User: A lone tryptophan marks this site on a DUF2642 domain-containing protein from Bacillales.

The target: MTPQLITLVDPYVYEALQSLDEKDVVIETARGTVRGKVKKVKPDHVVVEEKGKDFYVRICQIIWIMPD

The starting minibinder: GLVRVRPNPKGTSAVFEMEDPENGPQEMYFNFPAIAEEYAKKYSDKEIDKAVDEMIERMPPKAKKMFENKKARRILKRLVRNAVKEERKRLAQ

Predicted starting complex, target first:
């Protein structure tokens, strides 16, 4: 059986988020818009901080990303 | 203004880039599998272009400016339509 990563993500989106570490972004998701600073980027999710609150966004839920 | 579009080889993501005289270089990254998953559930094929127009209308002004370029808007719609087609094929298997 070939292992399959349950959280396999498009490397382009993941790499874009890594390049935005500590930068302000706007992210549209299936559940709404998230605004803030990129705090942590993992293969399956990104953490965005706004005013001391952390928003956990699954990368598979991301529709588009714009550096702010 | 000129908008450059760089899809990845699989067509699952793309970056749209524009030089904006007022704001400098602008870029947006699109994740087409996520869009397709949502759109395949909500829209018929005929409704997809309008759904993309609505997505653009919800964007911040700097992002919307990119899609005043009619070619960029047409390319985004085509990429979304293609992604929804691929998602429907996947679901049919």

How do they meet?

Model: The binder's third strand pairs with the target strand carrying Trp64, which binder Met28, Phe30, Met55, Met59 and Pro60 surround. All structures and outcomes here are computed, not measured.

User: Third-strand Glu27 touches target Pro67; helical Glu68 has no lasting target contact. Would a mutant with E27P and E68K bind better?

Model: Most likely, yes, and it becomes the parent for subsequent replacements. Pro27 still meets target Pro67, perhaps favorably ring against ring, though neither replacement is isolated.

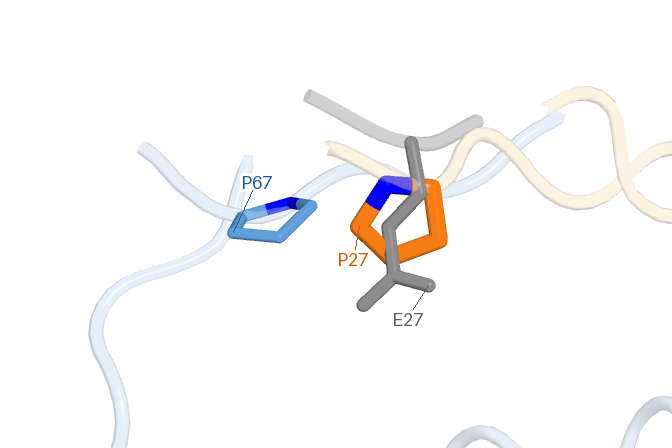
E27P beside target Pro67, with the old side chain gray, the new orange and target residues blue. Here and below, any dashes link polar atoms that lie close in one sampled model; some don't hold up in repeat predictions, and the text doesn't count them.

User: Third-strand Tyr29 touches target Ala16 and Ile65; helical Lys41 and Ile75 lie outside the interface. Do Y29R, K41E and I75K help or harm?

Model: They harm predicted binding, so the parent stays. Arg29 keeps the backbone hydrogen bond to target Ile65 but leans on Tyr12, possibly sacrificing nonpolar packing.

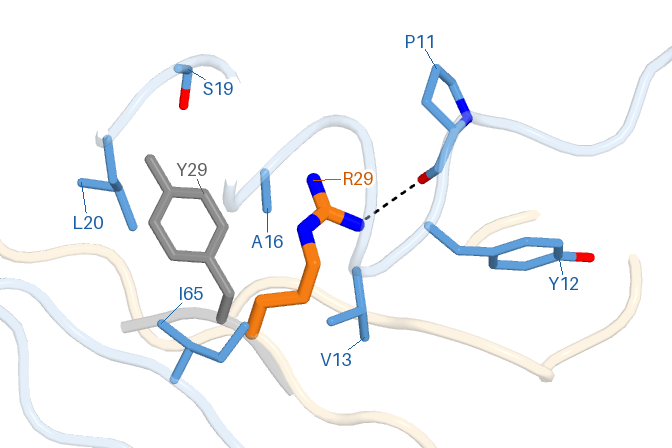
Y29R near target Tyr12, Ala16 and Ile65.

User: True or false: replacing that same tyrosine through Y29R, with R78K on a helix outside the interface, weakens binding.

Model: True, as modelled. Arg29 touches target Tyr12, Val13 and Ala16, but again stops packing against Ile65, which may be the cost.

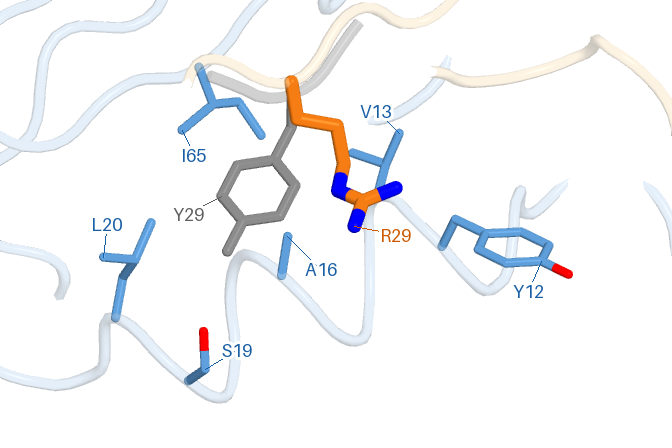
Y29R near target Tyr12, Val13 and Ala16.

User: Loop residues Val3 and Thr12 lack stable target contacts. Would V3I with T12I beat the parent?

Model: Probably not; it is predicted to fall far short. The binder repositions, yet neither isoleucine engages the target, so contacts leave this unexplained.

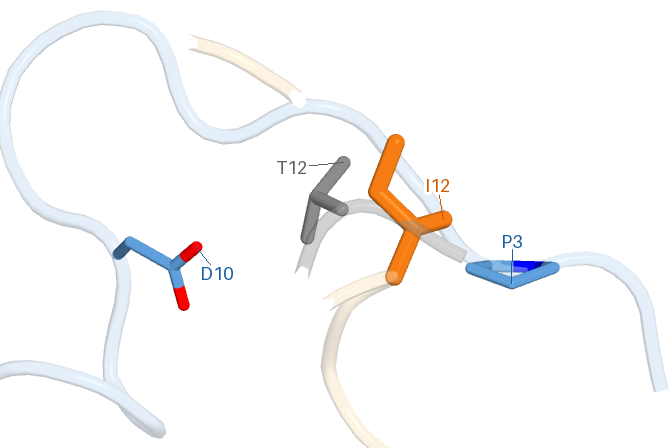
T12I near target Pro3 and Asp10.

User: Strand residues Val15 and Gln26 also lack stable target contacts. Plainly, do V15F and Q26P help or harm?

Model: They harm predicted binding greatly. Pro26 reaches target Met66 and Pro67, while binder Ala63 loses Met66. Proline's rigidity or phenylalanine's bulk may distort the sheet.

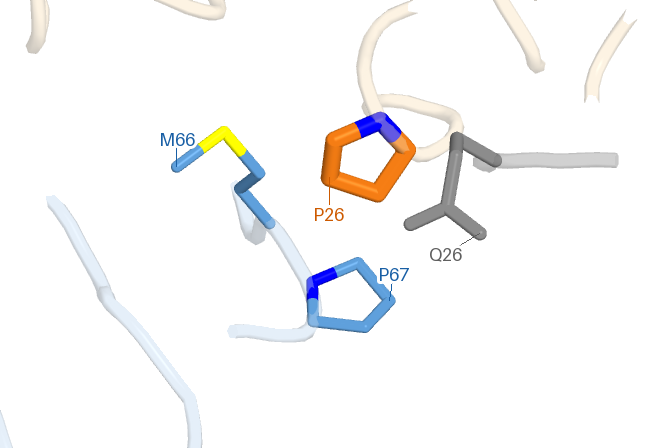
Q26P beside target Met66 and Pro67.

User: Tyr29 meets target Ala16 and Ile65; first-helix Ala34 grazes target Cys60, Gln61 and Ile62. True or false: Y29F with A34L binds less tightly.

Model: True, by a large predicted margin. Phe29 finds nonpolar neighbors and Leu34 meets target Gln61 and Ile63, but binder Asn31 loses target Val13 and its hydrogen bond to Ile59. Crowding is a possible cause.

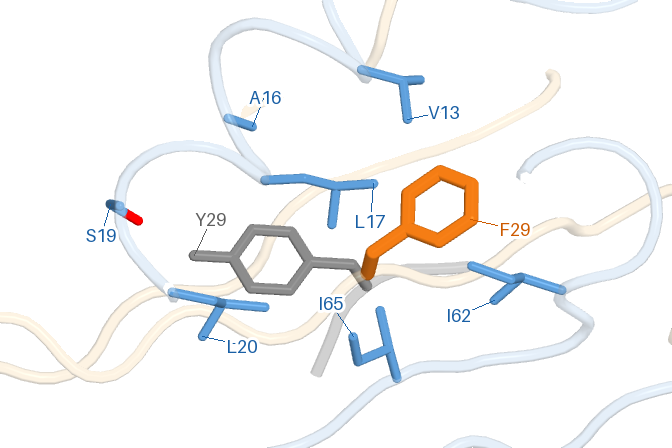
Y29F among target Val13, Leu17, Ile62 and Ile65.

User: Loop Lys10 and first-helix Pro33 hold no target contact, while Tyr29 rests against target Ala16 and Ile65. Would K10G, Y29R and P33K beat the parent?

Model: Most likely, yes, and all carry forward. Arg29 touches target Ala16 and keeps the backbone bond, while binder Ser13 regains target Tyr12. The accompanying replacements may relax the backbone enough to suit arginine.

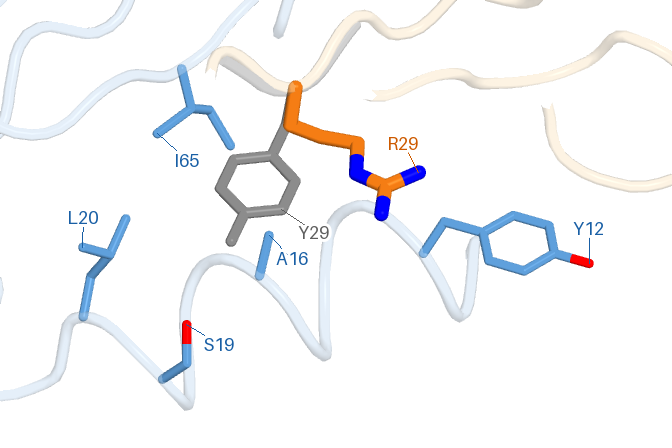
Y29R near target Tyr12, Ala16 and Ile65.

User: With Arg29 against target Ala16 and helical Lys89 outside the interface, do R29Y and K89R help or harm?

Model: They harm, the predictions say. Tyr29 recovers packing against target Ile65, but binder Met28 loses target Met66. The preference at position 29 seems to depend on its surroundings.

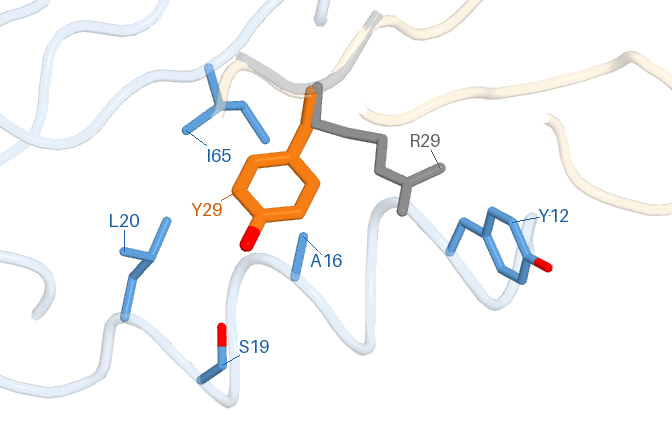
R29Y near target Ala16 and Ile65.

User: Helical Lys33, Lys71 and Val80 have no regular target partners. True or false: K33P, K71E and V80I weaken binding.

Model: True, in the model. Pro33 brushes target Asp10, and binder Arg29 swaps target Ala16 for Tyr12. Lys33 may help position the arginine, though it is not tested alone.

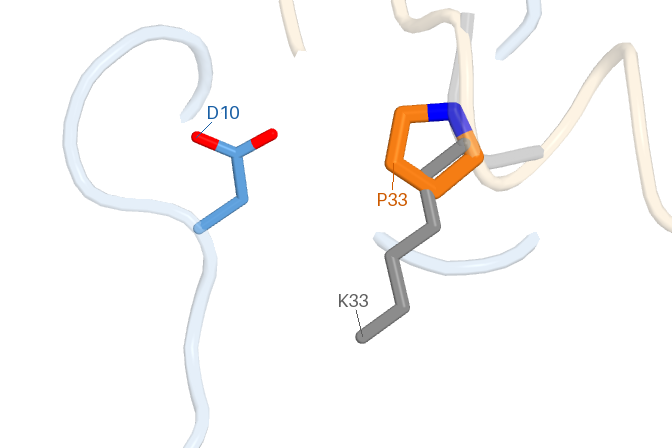
K33P near target Asp10.

User: Loop Asn8 touches target Tyr12, and Gln26 skims target Met66 and Pro67. Would N8I with Q26F outdo the parent?

Model: Probably not; expect much weaker binding. Ile8 meets target Asp10 and Pro11, and Phe26 meets target Met66. The binder moves and its Ser13 leaves target Tyr12, suggesting the greasier side chains favor a poorer placement.

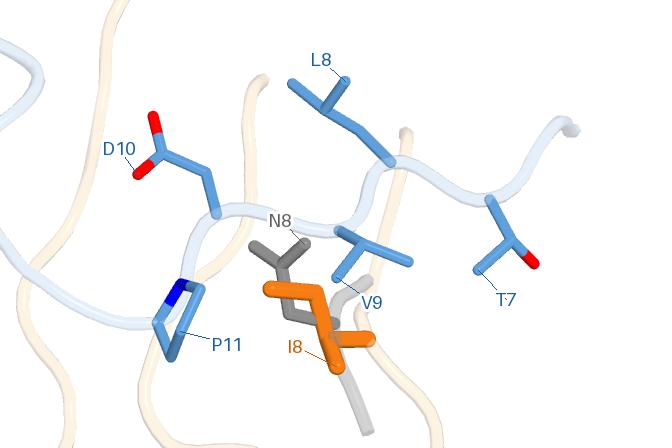
N8I near target Asp10 and Pro11, with the old binder laid onto the new pose.

User: Third-strand Asn31 hydrogen-bonds to target Ile62's backbone, loop Pro60 touches target Trp64, and helical Lys62 meets target Met66 and Pro67. Do N31F, P60Y and K62R help or harm?

Model: They harm modelled binding severely, although Tyr60 hydrogen-bonds to target Arg35 and Asp68, and Arg62 forms a salt bridge with that aspartate. Phe31 cannot make asparagine's side-chain bond and Tyr60 leaves target Trp64, losses that probably outweigh the gains.

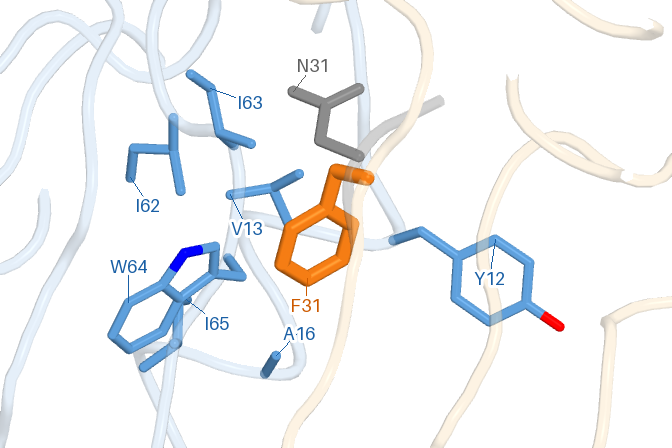
N31F among target Tyr12, Val13, Ile62 and Ile65.

User: Lys41 and Ile75 remain outside the interface. True or false: K41E with I75K binds less tightly.

Model: False; this mutant is predicted to bind more tightly and becomes the parent. Neither new residue contacts the target, though binder Asn31 gains packing against target Ile63, so the benefit seems indirect. This hints that Y29R caused the pair's earlier setback.

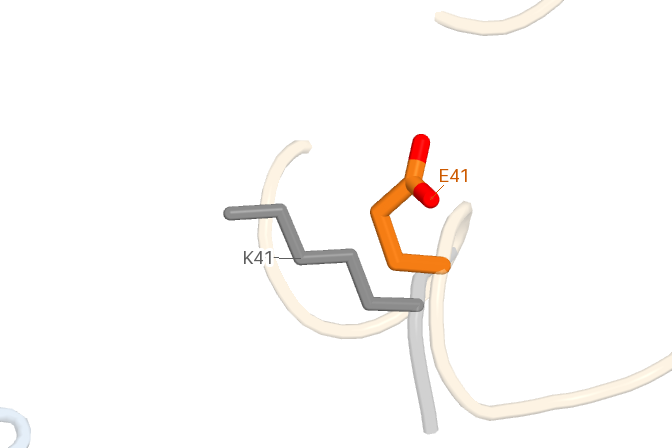
K41E, with no target residue close enough to draw.

User: Third-strand Met28 touches target Trp64 and Met66, Asn31 bonds to target Ile62 and Ile63, and helical Ala63 touches target Met66. Would M28F, N31S and A63S beat the parent?

Model: Probably not; the prediction is far worse, with no reliable placement. Serine may be too short to bond like asparagine, or packing around target Met66 may suffer.

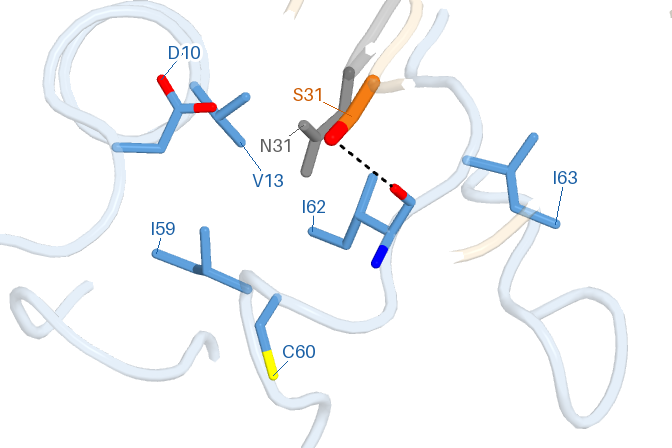
N31S near target Val13, Ile62 and Ile63.

User: Arg29 touches target Ala16, and its neighbor Phe30 touches target Trp64. Do R29M and F30W help or harm?

Model: They sharply harm predicted binding. Met29 adds packing with target Val13 and Ile65, and Trp30 with target Ile63, but binder Asn31 stops nestling against Val13 and Ile63. The newcomers may crowd it out.

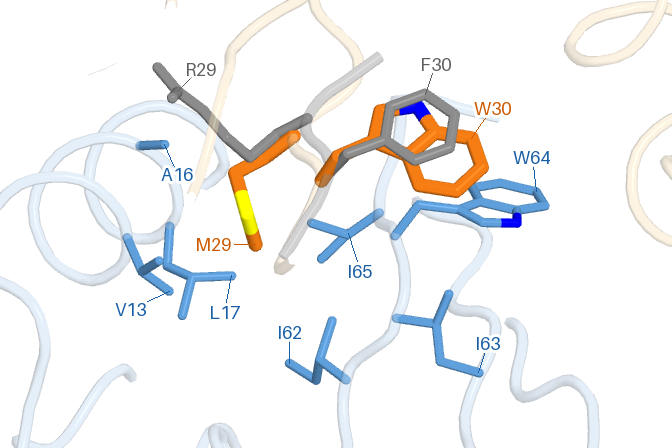
R29M and F30W near target Val13, Ile63, Trp64 and Ile65.

User: Phe30 lies against target Trp64; Ala34 grazes target Cys60, Ile62 and Ile63. True or false: F30H with A34V weakens binding.

Model: True, and the computed loss is large. His30 keeps target Trp64 and Val34 meets target Ile62, but binder Ser13, Arg29 and Ala63 lose their former packing partners. Histidine may be too polar, or valine too broad.

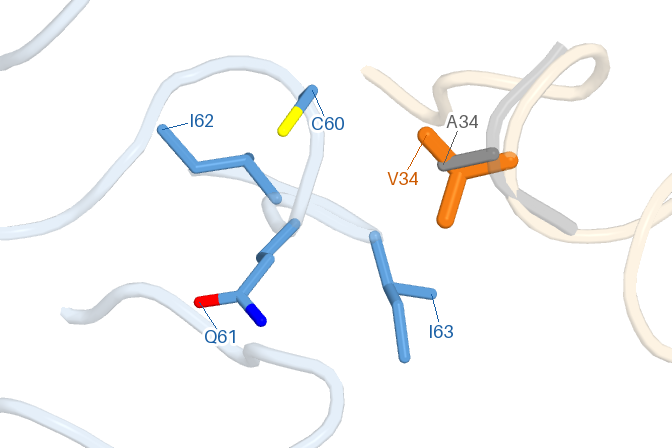
A34V near target Cys60, Ile62 and Ile63.

User: Arg29 rests on target Ala16, while the binder's own helical Met66 has no stable target contact. Would R29W with M66F bind better?

Model: Probably not; it is expected to fall far short. Trp29 reaches target Ala16, Leu20 and Ile65, but the binder resettles, and its Ser13 and Lys62 lose packing. Either added ring could force that movement.

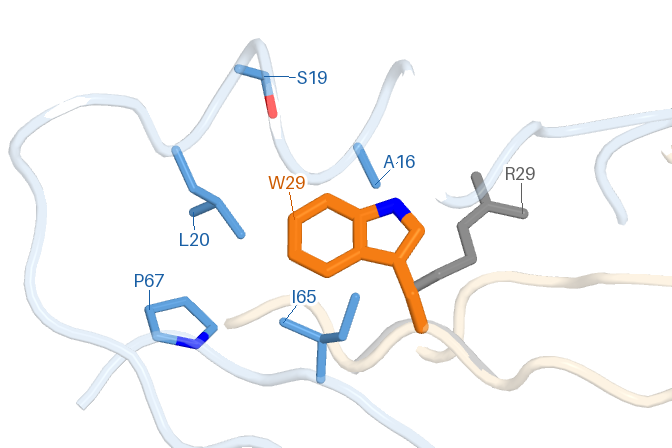
R29W near target Ala16, Leu20 and Ile65, with the old binder laid onto the new pose.

User: Phe30 and loop Met59 both touch target Trp64. Do F30L and M59H help or harm?

Model: They do great harm in the model, leaving no dependable bound structure. A smaller side chain and a more polar one probably cover the tryptophan poorly.

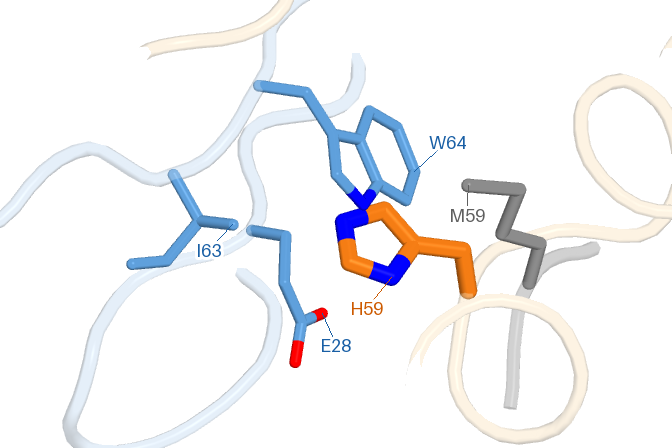
M59H near target Glu28, Ile63 and Trp64, with the mutant laid onto the parent's pose.

User: Second-strand Ser13 touches target Tyr12, and Ala34 skims the target around Ile62. True or false: S13V with A34M binds less tightly.

Model: True; predicted binding is far weaker, and the placement is uncertain. One or both sites may lack room for a larger residue.

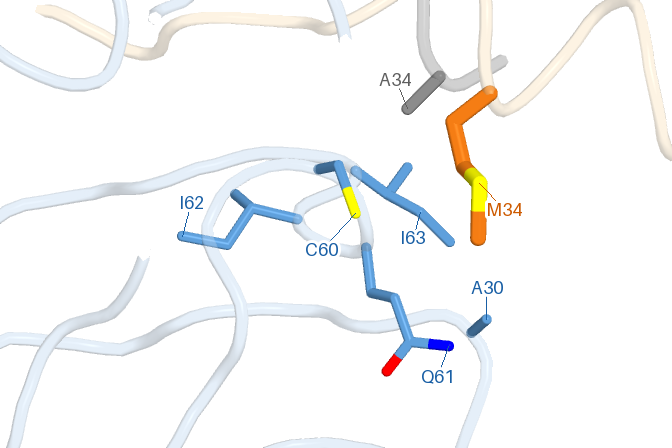
A34M near target Cys60, Gln61, Ile62 and Ile63.

User: Asn31 bonds to the target's backbone, while Pro60 and Ala63 touch target Trp64 and Met66, respectively. Would N31I, P60W and A63Y beat the parent?

Model: Probably not; it is predicted to fare far worse, with no convincing complex. Isoleucine's side chain cannot hydrogen-bond, and the aromatics may obstruct close packing.

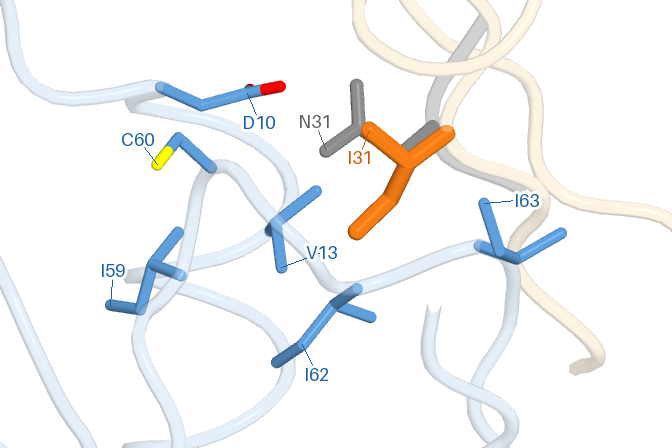
N31I near target Val13, Ile62 and Ile63, with the mutant laid onto the parent's pose.

User: Which design comes out best?

Model: The mutant carrying K10G, E27P, Y29R, P33K, K41E, E68K and I75K has a confidently modelled interface and is predicted to bind far better than the start.

Its sequence: GLVRVRPNPGGTSAVFEMEDPENGPQPMRFNFKAIAEEYAEKYSDKEIDKAVDEMIERMPPKAKKMFKNKKARRKLKRLVRNAVKEERKRLAQ

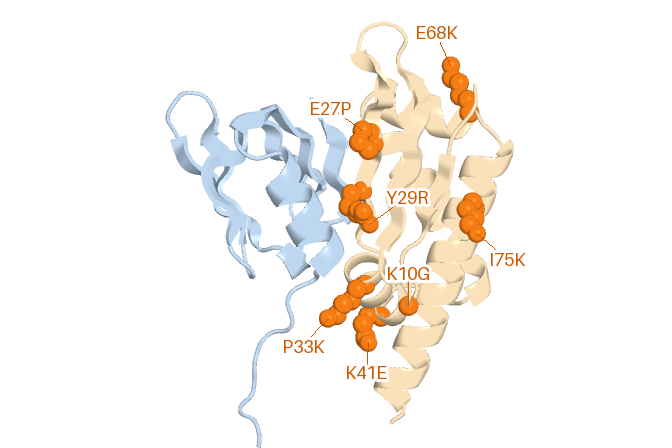
The final complex, target pale blue and binder pale orange, with side chains that differ from the start as orange spheres.

User: What does this target want from a binder?

Model: The predictions favor a strand whose positions 29 and 31 pair with the backbone of target Ile65 and Ile63, with Asn31's amide also bonding to target Ile62. They favor nonpolar cover for target Trp64 from binder Met28, Phe30, Met59 and Pro60, with Pro27, Lys62 and Ala63 along target Met66 and Pro67. Small residues suit binder positions 8 and 13, beside target Tyr12, and position 34. Arg29 is favored only alongside Gly10 and Lys33, and charged replacements outside the interface may help indirectly.

Because replacements come in groups, individual roles remain inferences. Still, the predictions argue against replacing Asn31, disturbing the tryptophan's cover or adding bulk around the paired strand, even when that brings new contacts.